# A nanobody against the small subunit of acetolactate synthase, step by step

Our target was the small subunit of acetolactate synthase from Vibrionaceae.

The target sequence, possibly a single domain: MQRYILEIEANDRPVLLERVLRVIRHRGFIIKQVLATQNQASKVAAIEIIVESDRPISLLTNQIEKLWDITAVNVSTLHRA

The starting nanobody, numbered sequentially rather than by an antibody scheme: QWQLVESGGGLVQAGGSLRLSCTASGFTISTSSMGWYRQTAGNEREWVAFISRRGGIAYADSVKGRFTISRDNAKNTVYLQMNSLKPEDTAVYYCAAYDHRSGEVYEYWGQGTPVTVSS

Here is the predicted structure of the unmutated complex.
């Protein structure tokens, strides 16, 4: 099982968060943590999600990047120290 | 070698204030997302506040309006200003860092600083 941090920026936080969580669940990734914030400078929603799976992370990122409200998606492998 | 050191905890009466500090060494907080968590005996660690590396800030509902997270990159330190403290805020407070390095993130934890709020 590998952990990832998804950093997502978007224009419409309430509807988008539900859709992002739905994609994650549908693709069989385990949600470990969800934090939603607003960037004060840009006023866009920033969503940080920690997920866990044996599946390729590209299955998630390819689907999330296609959501029309998304302005940025960044994925990183998470290592516990 | 990385390190996170929390300080500023102690005993305070209800209604009082404390400021917690978390100073990082061995990595730079300016490229990190930082969080405060707390834990009471017999319970799982609870998220309290978060400041992203991109400037986003979020709080748990139980502390909104009372707690403020901030960072000072020059001092490599993140703060938690805790006002209007309640007995239910009694916990060990932990600082966490998410250190971003070229597509990888390293999760670091401090040792914790105890906070006791007396009624």
């Amino acid at each position: 099982m590998q952990r990832y941090i998804l950093e997502i920026e978007a224009n419409d936080r309430p509807v988008l968060l539900e859709r992002v969580l739905r994609v994650i669940r549908h693709r069989g990734f385990i949600i470990k943590q969800v934090l939603a914030t607003q960037n004060q400078a840009s006023k866009v929603a920033a969503i940080e999600i920690i997920v866990e799976s044996d599946r390729p992370i590209s299955l998630l990122t390819n689907q999330i990047e296609k959501l029309w409200d998304i302005t940025a998606v960044n994925v990183s492998t998470l290592h516990r120290a | 070698q990385w390190q996170l050191v929390e300080s500023g905890g102690g005993l305070v009466q209800a209604g009082g204030s404390l400021r917690l500090s978390c100073t990082a060494s061995g990595f730079t907080i300016s490229t990190s997302s930082m969080g405060w968590y707390r834990q009471t005996a017999g319970n799982e660690r609870e998220w309290v506040a978060f400041i992203s590396r991109r400037g986003g800030i979020a709080y748990a509902d139980s502390v909104k309006g009372r707690f403020t997270i901030s960072r000072d990159n020059a001092k490599n330190t993140v703060y938690l200003q805790m006002n209007s403290l309640k007995p239910e805020d009694t916990a060990v407070y932990y600082c966490a860092a998410y250190d971003h390095r070229s597509g990888e993130v390293y999760e670091y934890w401090g040792q914790g600083t105890p906070v006791t709020v007396s009624s």

Every structure and binding outcome here was computed, and none was measured at the bench.

## Step 1

When the binder was edited by H100->Y + E104->D, it was predicted to bind more strongly. The starting design had no reliable placement on the target, but with these two CDR3 replacements it found one. Y100 laid its larger ring against target I5, E7 and S76, while D104, a shorter acid, rested against target H79 and hydrogen-bonded to it. We couldn't divide the credit, and both went forward as the baseline, our running best.

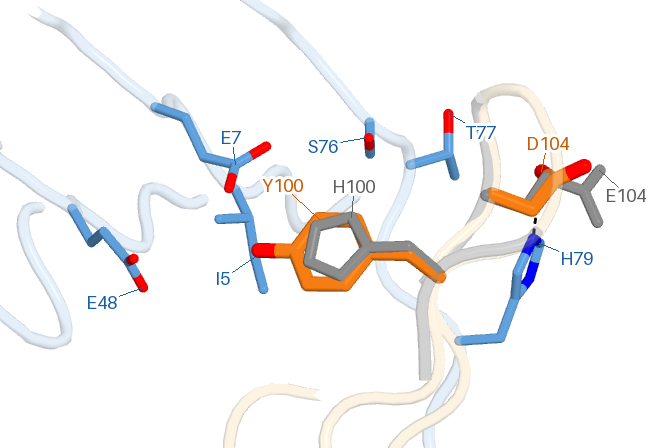
H100->Y + E104->D, with old side chains in gray, new ones in orange, and target residues, including I5, E7, S76 and H79, in blue. Each close-up shows one of several predicted models, with close polar atoms joined by dashes; the text counts only contacts that most of the models share.

## Step 2

What S52->L + Y100->F + G103->R did, basically, was boost predicted binding. In CDR2, S52 had only grazed target E48, and the bigger leucine settled against it. Binder S33 gained a hydrogen bond to that glutamate, while binder F50 lost contact with it. In CDR3, F100 kept target I5 and E7 but let go of S76, and R103 made the same backbone hydrogen bond to target T77 as the glycine had. A better fit around target E48 may have helped, though nothing was isolated. All three replacements joined the baseline.

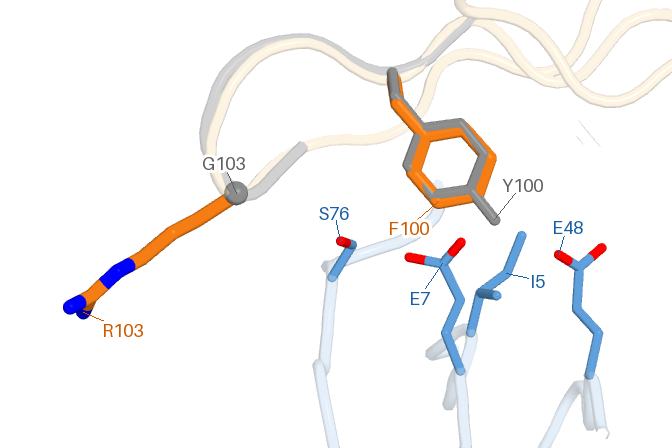
Y100->F + G103->R beside target I5, E7, E48 and S76.

## Step 3

Once the binder carried R53->S + R54->L, its predicted affinity fell sharply. R53 had formed a salt bridge with target E7, and R54 had brushed target E7 and E9. Without these CDR2 arginines, no convincing complex emerged. My reading was that this acidic patch favored positive charge, which neither serine nor leucine could supply. The baseline stood.

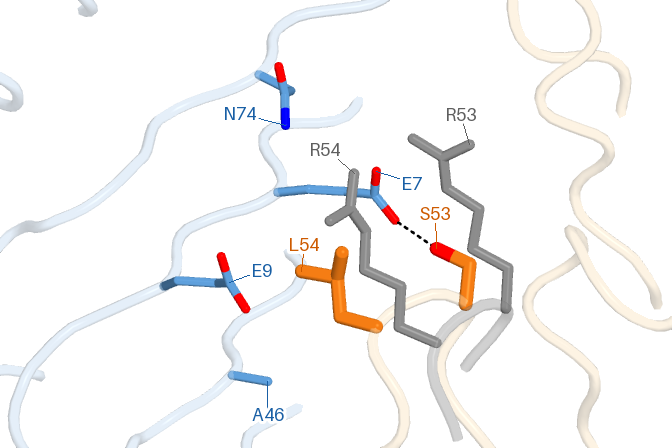
R53->S + R54->L near target E7 and E9.

## Step 4

Next came F100->W + R103->Y + V105->K; binding dropped steeply, per the model. The binder could no longer be placed with confidence. V105 had nestled among target I5, S76 and L78, its backbone hydrogen-bonded to target T77 and H79 like a neighboring strand. A charged lysine probably suited that greasy spot poorly, although the bulkier W100 or the loss of R103 could also have hurt. We kept none of them.

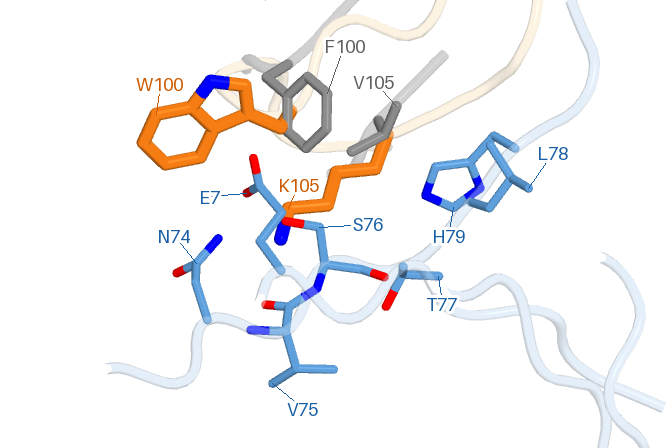
F100->W + V105->K, overlaid on the earlier pose, with target E7, S76 and L78.

## Step 5

The D104->G + V105->I variant's predicted affinity decreased greatly, and its position on the target became uncertain. Glycine removed the side chain that had hydrogen-bonded to target H79, and may have loosened CDR3. Isoleucine added just one carbon, but perhaps that was too much beside target I5 and L78. Either could have been responsible, and both were dropped.

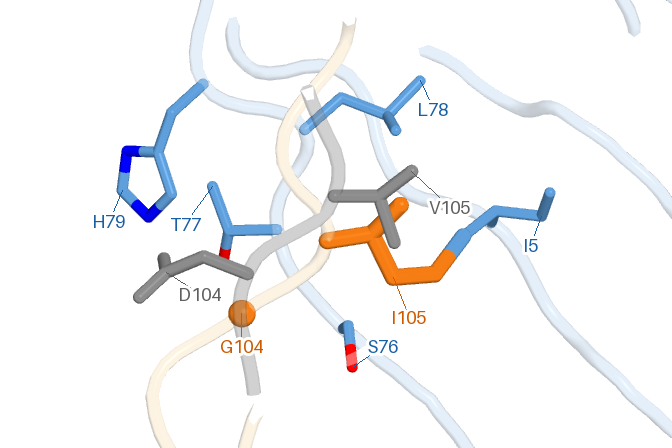
D104->G + V105->I with target I5, L78 and H79.

## Step 6

Edited by S33->R + R53->K, the binder was predicted to bind less strongly. Locally, things looked attractive. K53 preserved the salt bridge to target E7. In CDR1, R33 turned serine's hydrogen bond with target E48 into a salt bridge, hydrogen-bonded to target Q33 and leaned on target L35.

But elsewhere, binder Y37 lost its hydrogen bond to target Q33, and binder W47 and Y98 came away from target L35 and L78, respectively. The long arginine may have displaced more than it added. The baseline stayed.

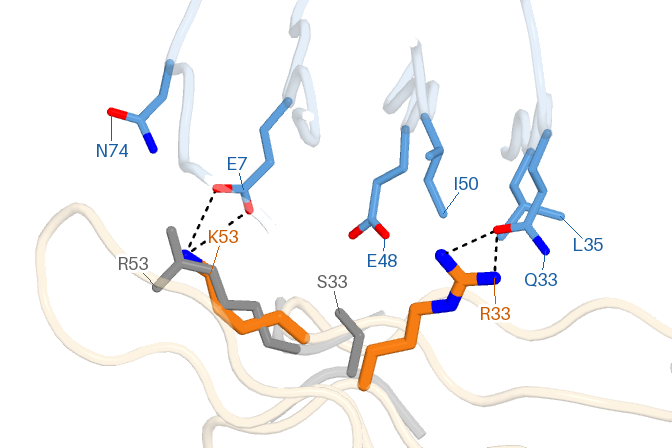
S33->R + R53->K with target E7, Q33, L35 and E48.

## Step 7

What L52->T + R54->N + Y98->V did was reduce predicted binding drastically, leaving no dependable pose. Y98 had spanned a hydrophobic cluster, target I5, I50 and L78, and valine was probably too short for that. But the binder also gave up its leucine against target E48 and a positive charge near target E7 and E9, so the cause remained open. Nothing was carried forward.

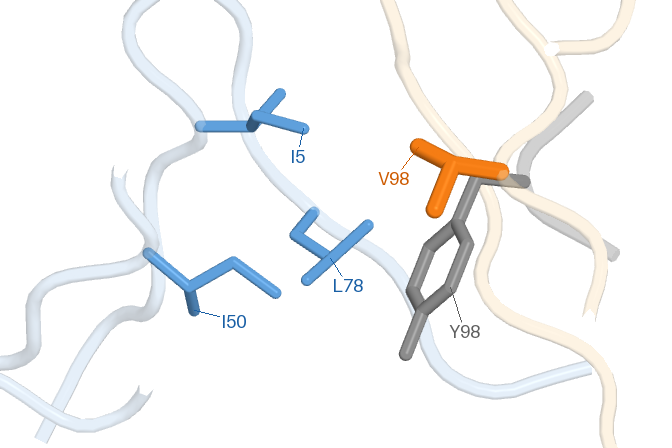
Y98->V facing target I5, I50 and L78.

## Step 8

With the binder carrying R54->Y + I57->D, its modelled affinity fell a long way, and no clear binding mode remained. The old contacts hardly explained this: R54 had only skimmed target E7 and E9, and I57 had only skimmed target T37. Possibly a more negative CDR2 was unwelcome on a face bearing several glutamates. We stayed with the baseline.

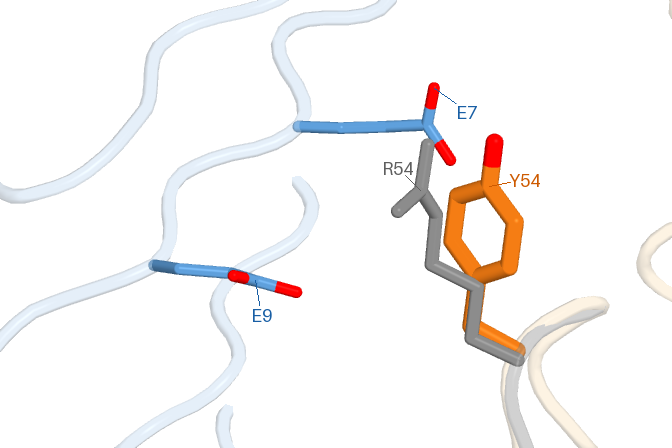
R54->Y near target E7 and E9.

## Step 9

Then came F100->I + R103->N; binding dropped heavily, per the model, which found no trustworthy arrangement. Isoleucine was still hydrophobic, but its branched shape may have been a poor substitute for a flat ring over target I5 and E7. R103 had bonded to target T77 through its backbone, so the contacts gave no reason for asparagine to matter. Both replacements were discarded.

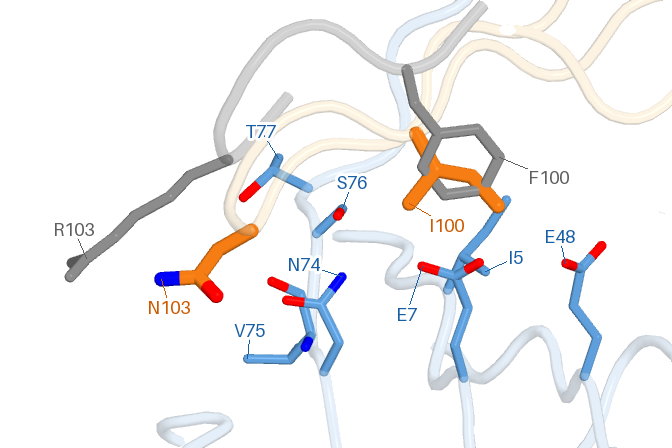
F100->I + R103->N, overlaid on the earlier pose, with target I5, E7 and T77.

## Step 10

The F100->H + R103->G variant's predicted affinity decreased. Both positions had returned to their starting residues, and the binder stayed docked. G103 retained the backbone bond to target T77, but the smaller, more polar H100 touched target E7 without reaching I5. That lost hydrophobic contact was a plausible cost, as was glycine's flexibility. The baseline held.

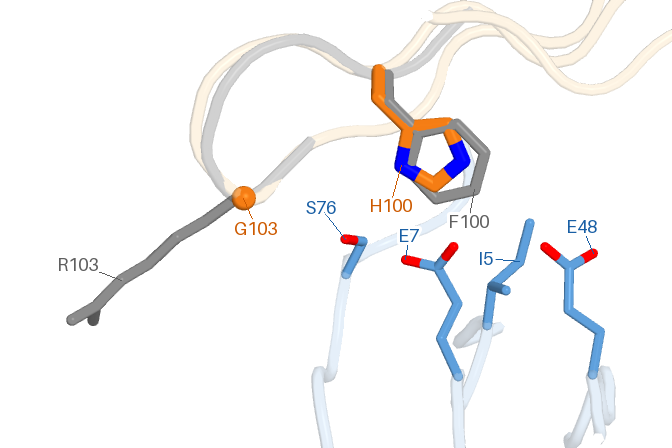
F100->H + R103->G with target I5, E7 and S76.

## Step 11

When the binder was edited by L52->G + R103->G, it was predicted to bind far less strongly. G52 scarcely reached target E48, and binder F50 moved back against that glutamate, evidently without making up the difference. The backbone bond to target T77 survived again. Since step 10 shared G103 and suffered less, I suspected the missing leucine, though two new glycines might also have slackened the loops. Neither was kept.

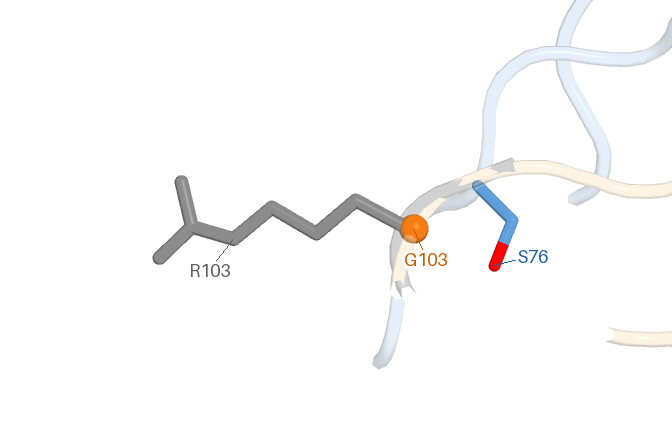
R103->G beside target S76.

## Step 12

What R103->G + E107->L did, basically, was reduce predicted binding. The backbone hydrogen bonds persisted, from G103 to target T77 and from L107 to target H79 and A81. What disappeared was the contact E107 had made with target R80, and an acid was presumably the better neighbor for an arginine. With G103 present too, we couldn't blame leucine alone. The baseline was unchanged.

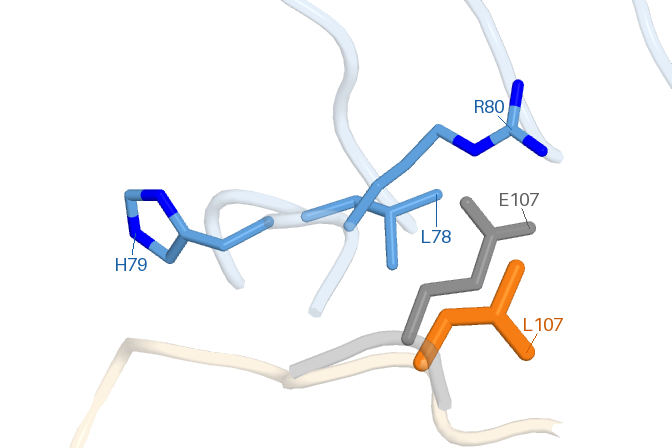
E107->L with target L78, H79 and R80.

## Step 13

Once the binder carried R53->N + R54->E + E107->L, its computed affinity plunged, and it had no credible placement. L107 had been compatible with docking in step 12, which pointed toward CDR2. There, asparagine could not replace the salt bridge to target E7, and E54 likely brought repulsion from target E7 and E9. We returned to the baseline.

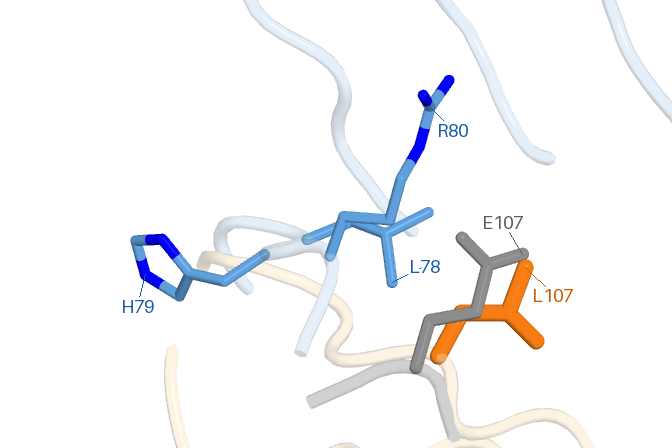
E107->L, overlaid on the earlier pose, with target L78, H79 and R80.

## Step 14

On to Y98->F + V105->N; binding dropped severely, per the model, and the complex was left unresolved. Phenylalanine preserved the ring that had covered target I5, I50 and L78, removing only a hydroxyl. Asparagine put a polar amide where valine had sat against target I5 and L78. That seemed the likelier problem, though the hydroxyl was never tested alone. Both were set aside.

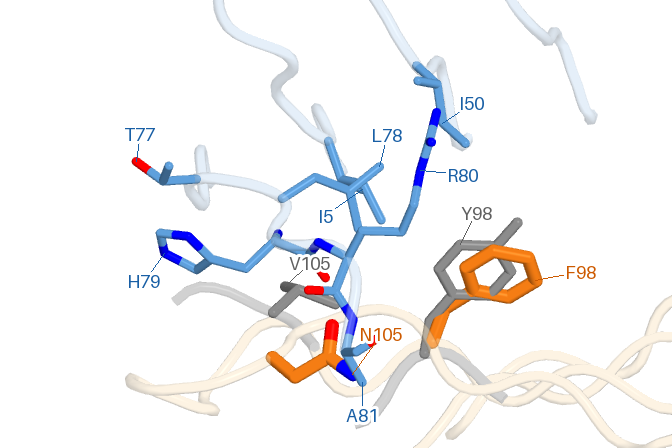
Y98->F + V105->N, overlaid on the earlier pose, with target I5, I50 and L78.

## Step 15

The F100->H + V105->R variant's predicted affinity decreased dramatically, with no settled pose. Both original side chains had touched target I5, and both replacements were more polar. The binder had still docked with H100 in step 10, so a long, charged arginine in valine's place was the stronger suspect. The baseline remained.

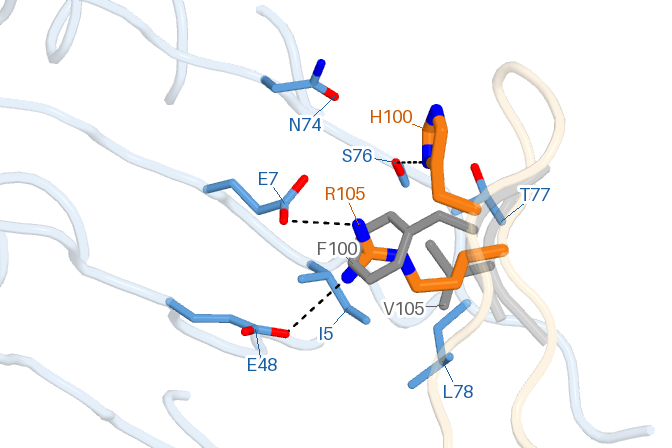
F100->H + V105->R with target I5, E7, S76 and L78.

## Step 16

Edited by G56->K + F100->I + R103->Q, the binder was expected to bind much less strongly. As in step 9, it lost the ring over target I5 and E7 along with R103, and it couldn't be positioned reliably. G56 had been just within reach of target T37, and lysine might also have strained that part of CDR2. None of these went forward.

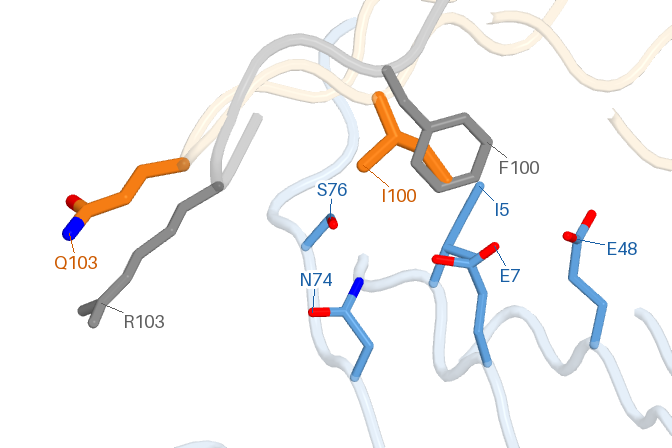
F100->I + R103->Q, overlaid on the earlier pose, with target I5, E7 and S76.

## Step 17

What S33->T + A58->V did was boost predicted binding by a wide margin. T33 kept serine's hydrogen bond to target E48 and, with its extra methyl group, also pressed against that residue. A58 had merely brushed target L35 and T37, whereas valine sat firmly against L35. Around them, binder Y37 and W47 closed onto target Q33, and binder L52 reached target L35.

Unlike the arginine in step 6, these small enlargements seemed to fill gaps without displacing their neighbors. The pair shared the credit and entered the baseline.

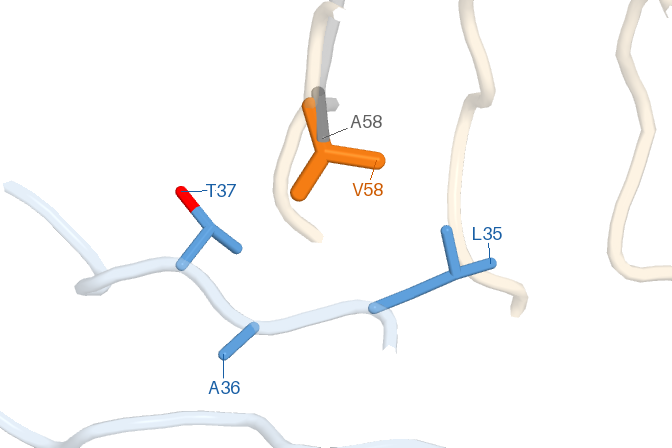
A58->V beside target L35, A36 and T37.

## Step 18

When that baseline carried R53->Q + G56->Y + Y98->T, its predicted affinity fell very substantially, and a well-defined complex was lost. Neutral glutamine could not form the salt bridge to target E7, and threonine offered little cover for target I5, I50 and L78. Tyrosine also added bulk near target T37. Any of these might have done the damage, and none was retained.

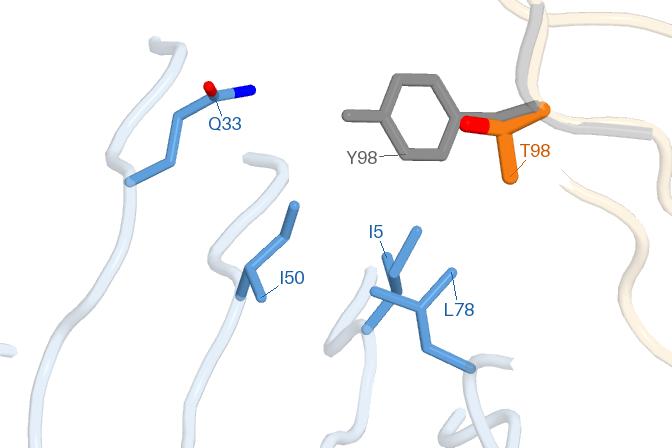
Y98->T, overlaid on the earlier pose, with target I5, I50 and L78.

## Step 19

Next was D104->L + E107->W; binding dropped sharply, per the model, leaving the docking in doubt. D104 had hydrogen-bonded to target H79, and in this baseline E107 formed a salt bridge with target R80. Two hydrophobic side chains were probably poor substitutes for acids facing those polar partners. The baseline stood.

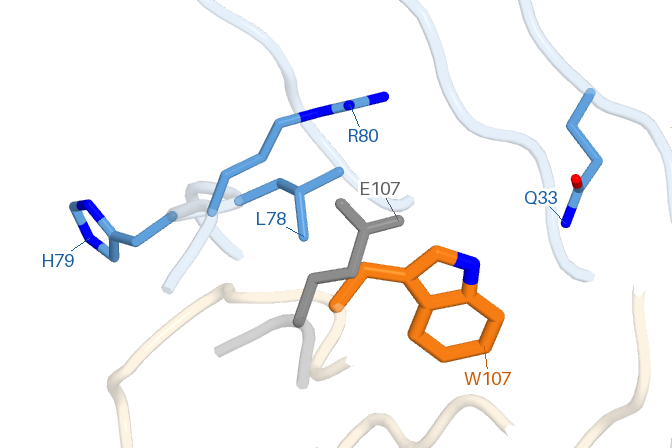
E107->W, overlaid on the earlier pose, with target L78, H79 and R80.

## What this target wanted from a binder

The best design came from step 17 and was predicted to bind far more strongly than the start. It carried S33->T + S52->L + A58->V + H100->F + G103->R + E104->D.

Its sequence: QWQLVESGGGLVQAGGSLRLSCTASGFTISTSTMGWYRQTAGNEREWVAFILRRGGIVYADSVKGRFTISRDNAKNTVYLQMNSLKPEDTAVYYCAAYDFRSRDVYEYWGQGTPVTVSS

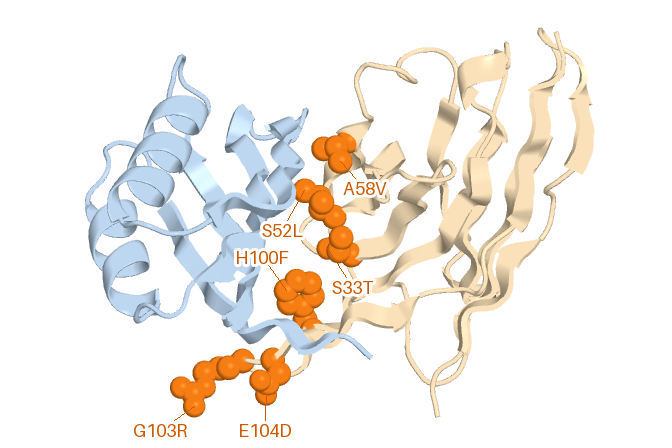
The whole final complex, with the target in pale blue, the binder in pale orange, and side chains that differ from the start as orange spheres.

So what did the predictions favor? First, a CDR3 running alongside the target's last strand, with the backbones of binder R103, V105 and E107 bonded to target T77, H79 and A81. Aromatic Y98 and F100 and compact V105 together covered the hydrophobic patch of target I5, I50 and L78. Every variant that replaced Y98 or V105, or moved away from F100 or R103, fared worse, though always alongside other changes. The contacts never explained a preference for arginine at binder position 103.

Second, they favored complementary polar partners. Binder D104 met target H79, binder E107 met target R80, and in the final complex both binder R53 and R54 formed salt bridges with target E7.

Third, they favored a snug fit around target Q33, L35 and E48. That came from the binder's small, hydrogen-bonding T33 and hydrophobic L52 and V58, supported by its aromatic Y37, W47 and F50.

As for what to avoid, the predictions argued against polar or charged side chains at binder position 105, losing the rings at 98 and 100, and stripping positive charge from CDR2. They also disfavored designs with hydrophobic replacements for the acids at 104 and 107, glycine at 52, or a long arginine at 33.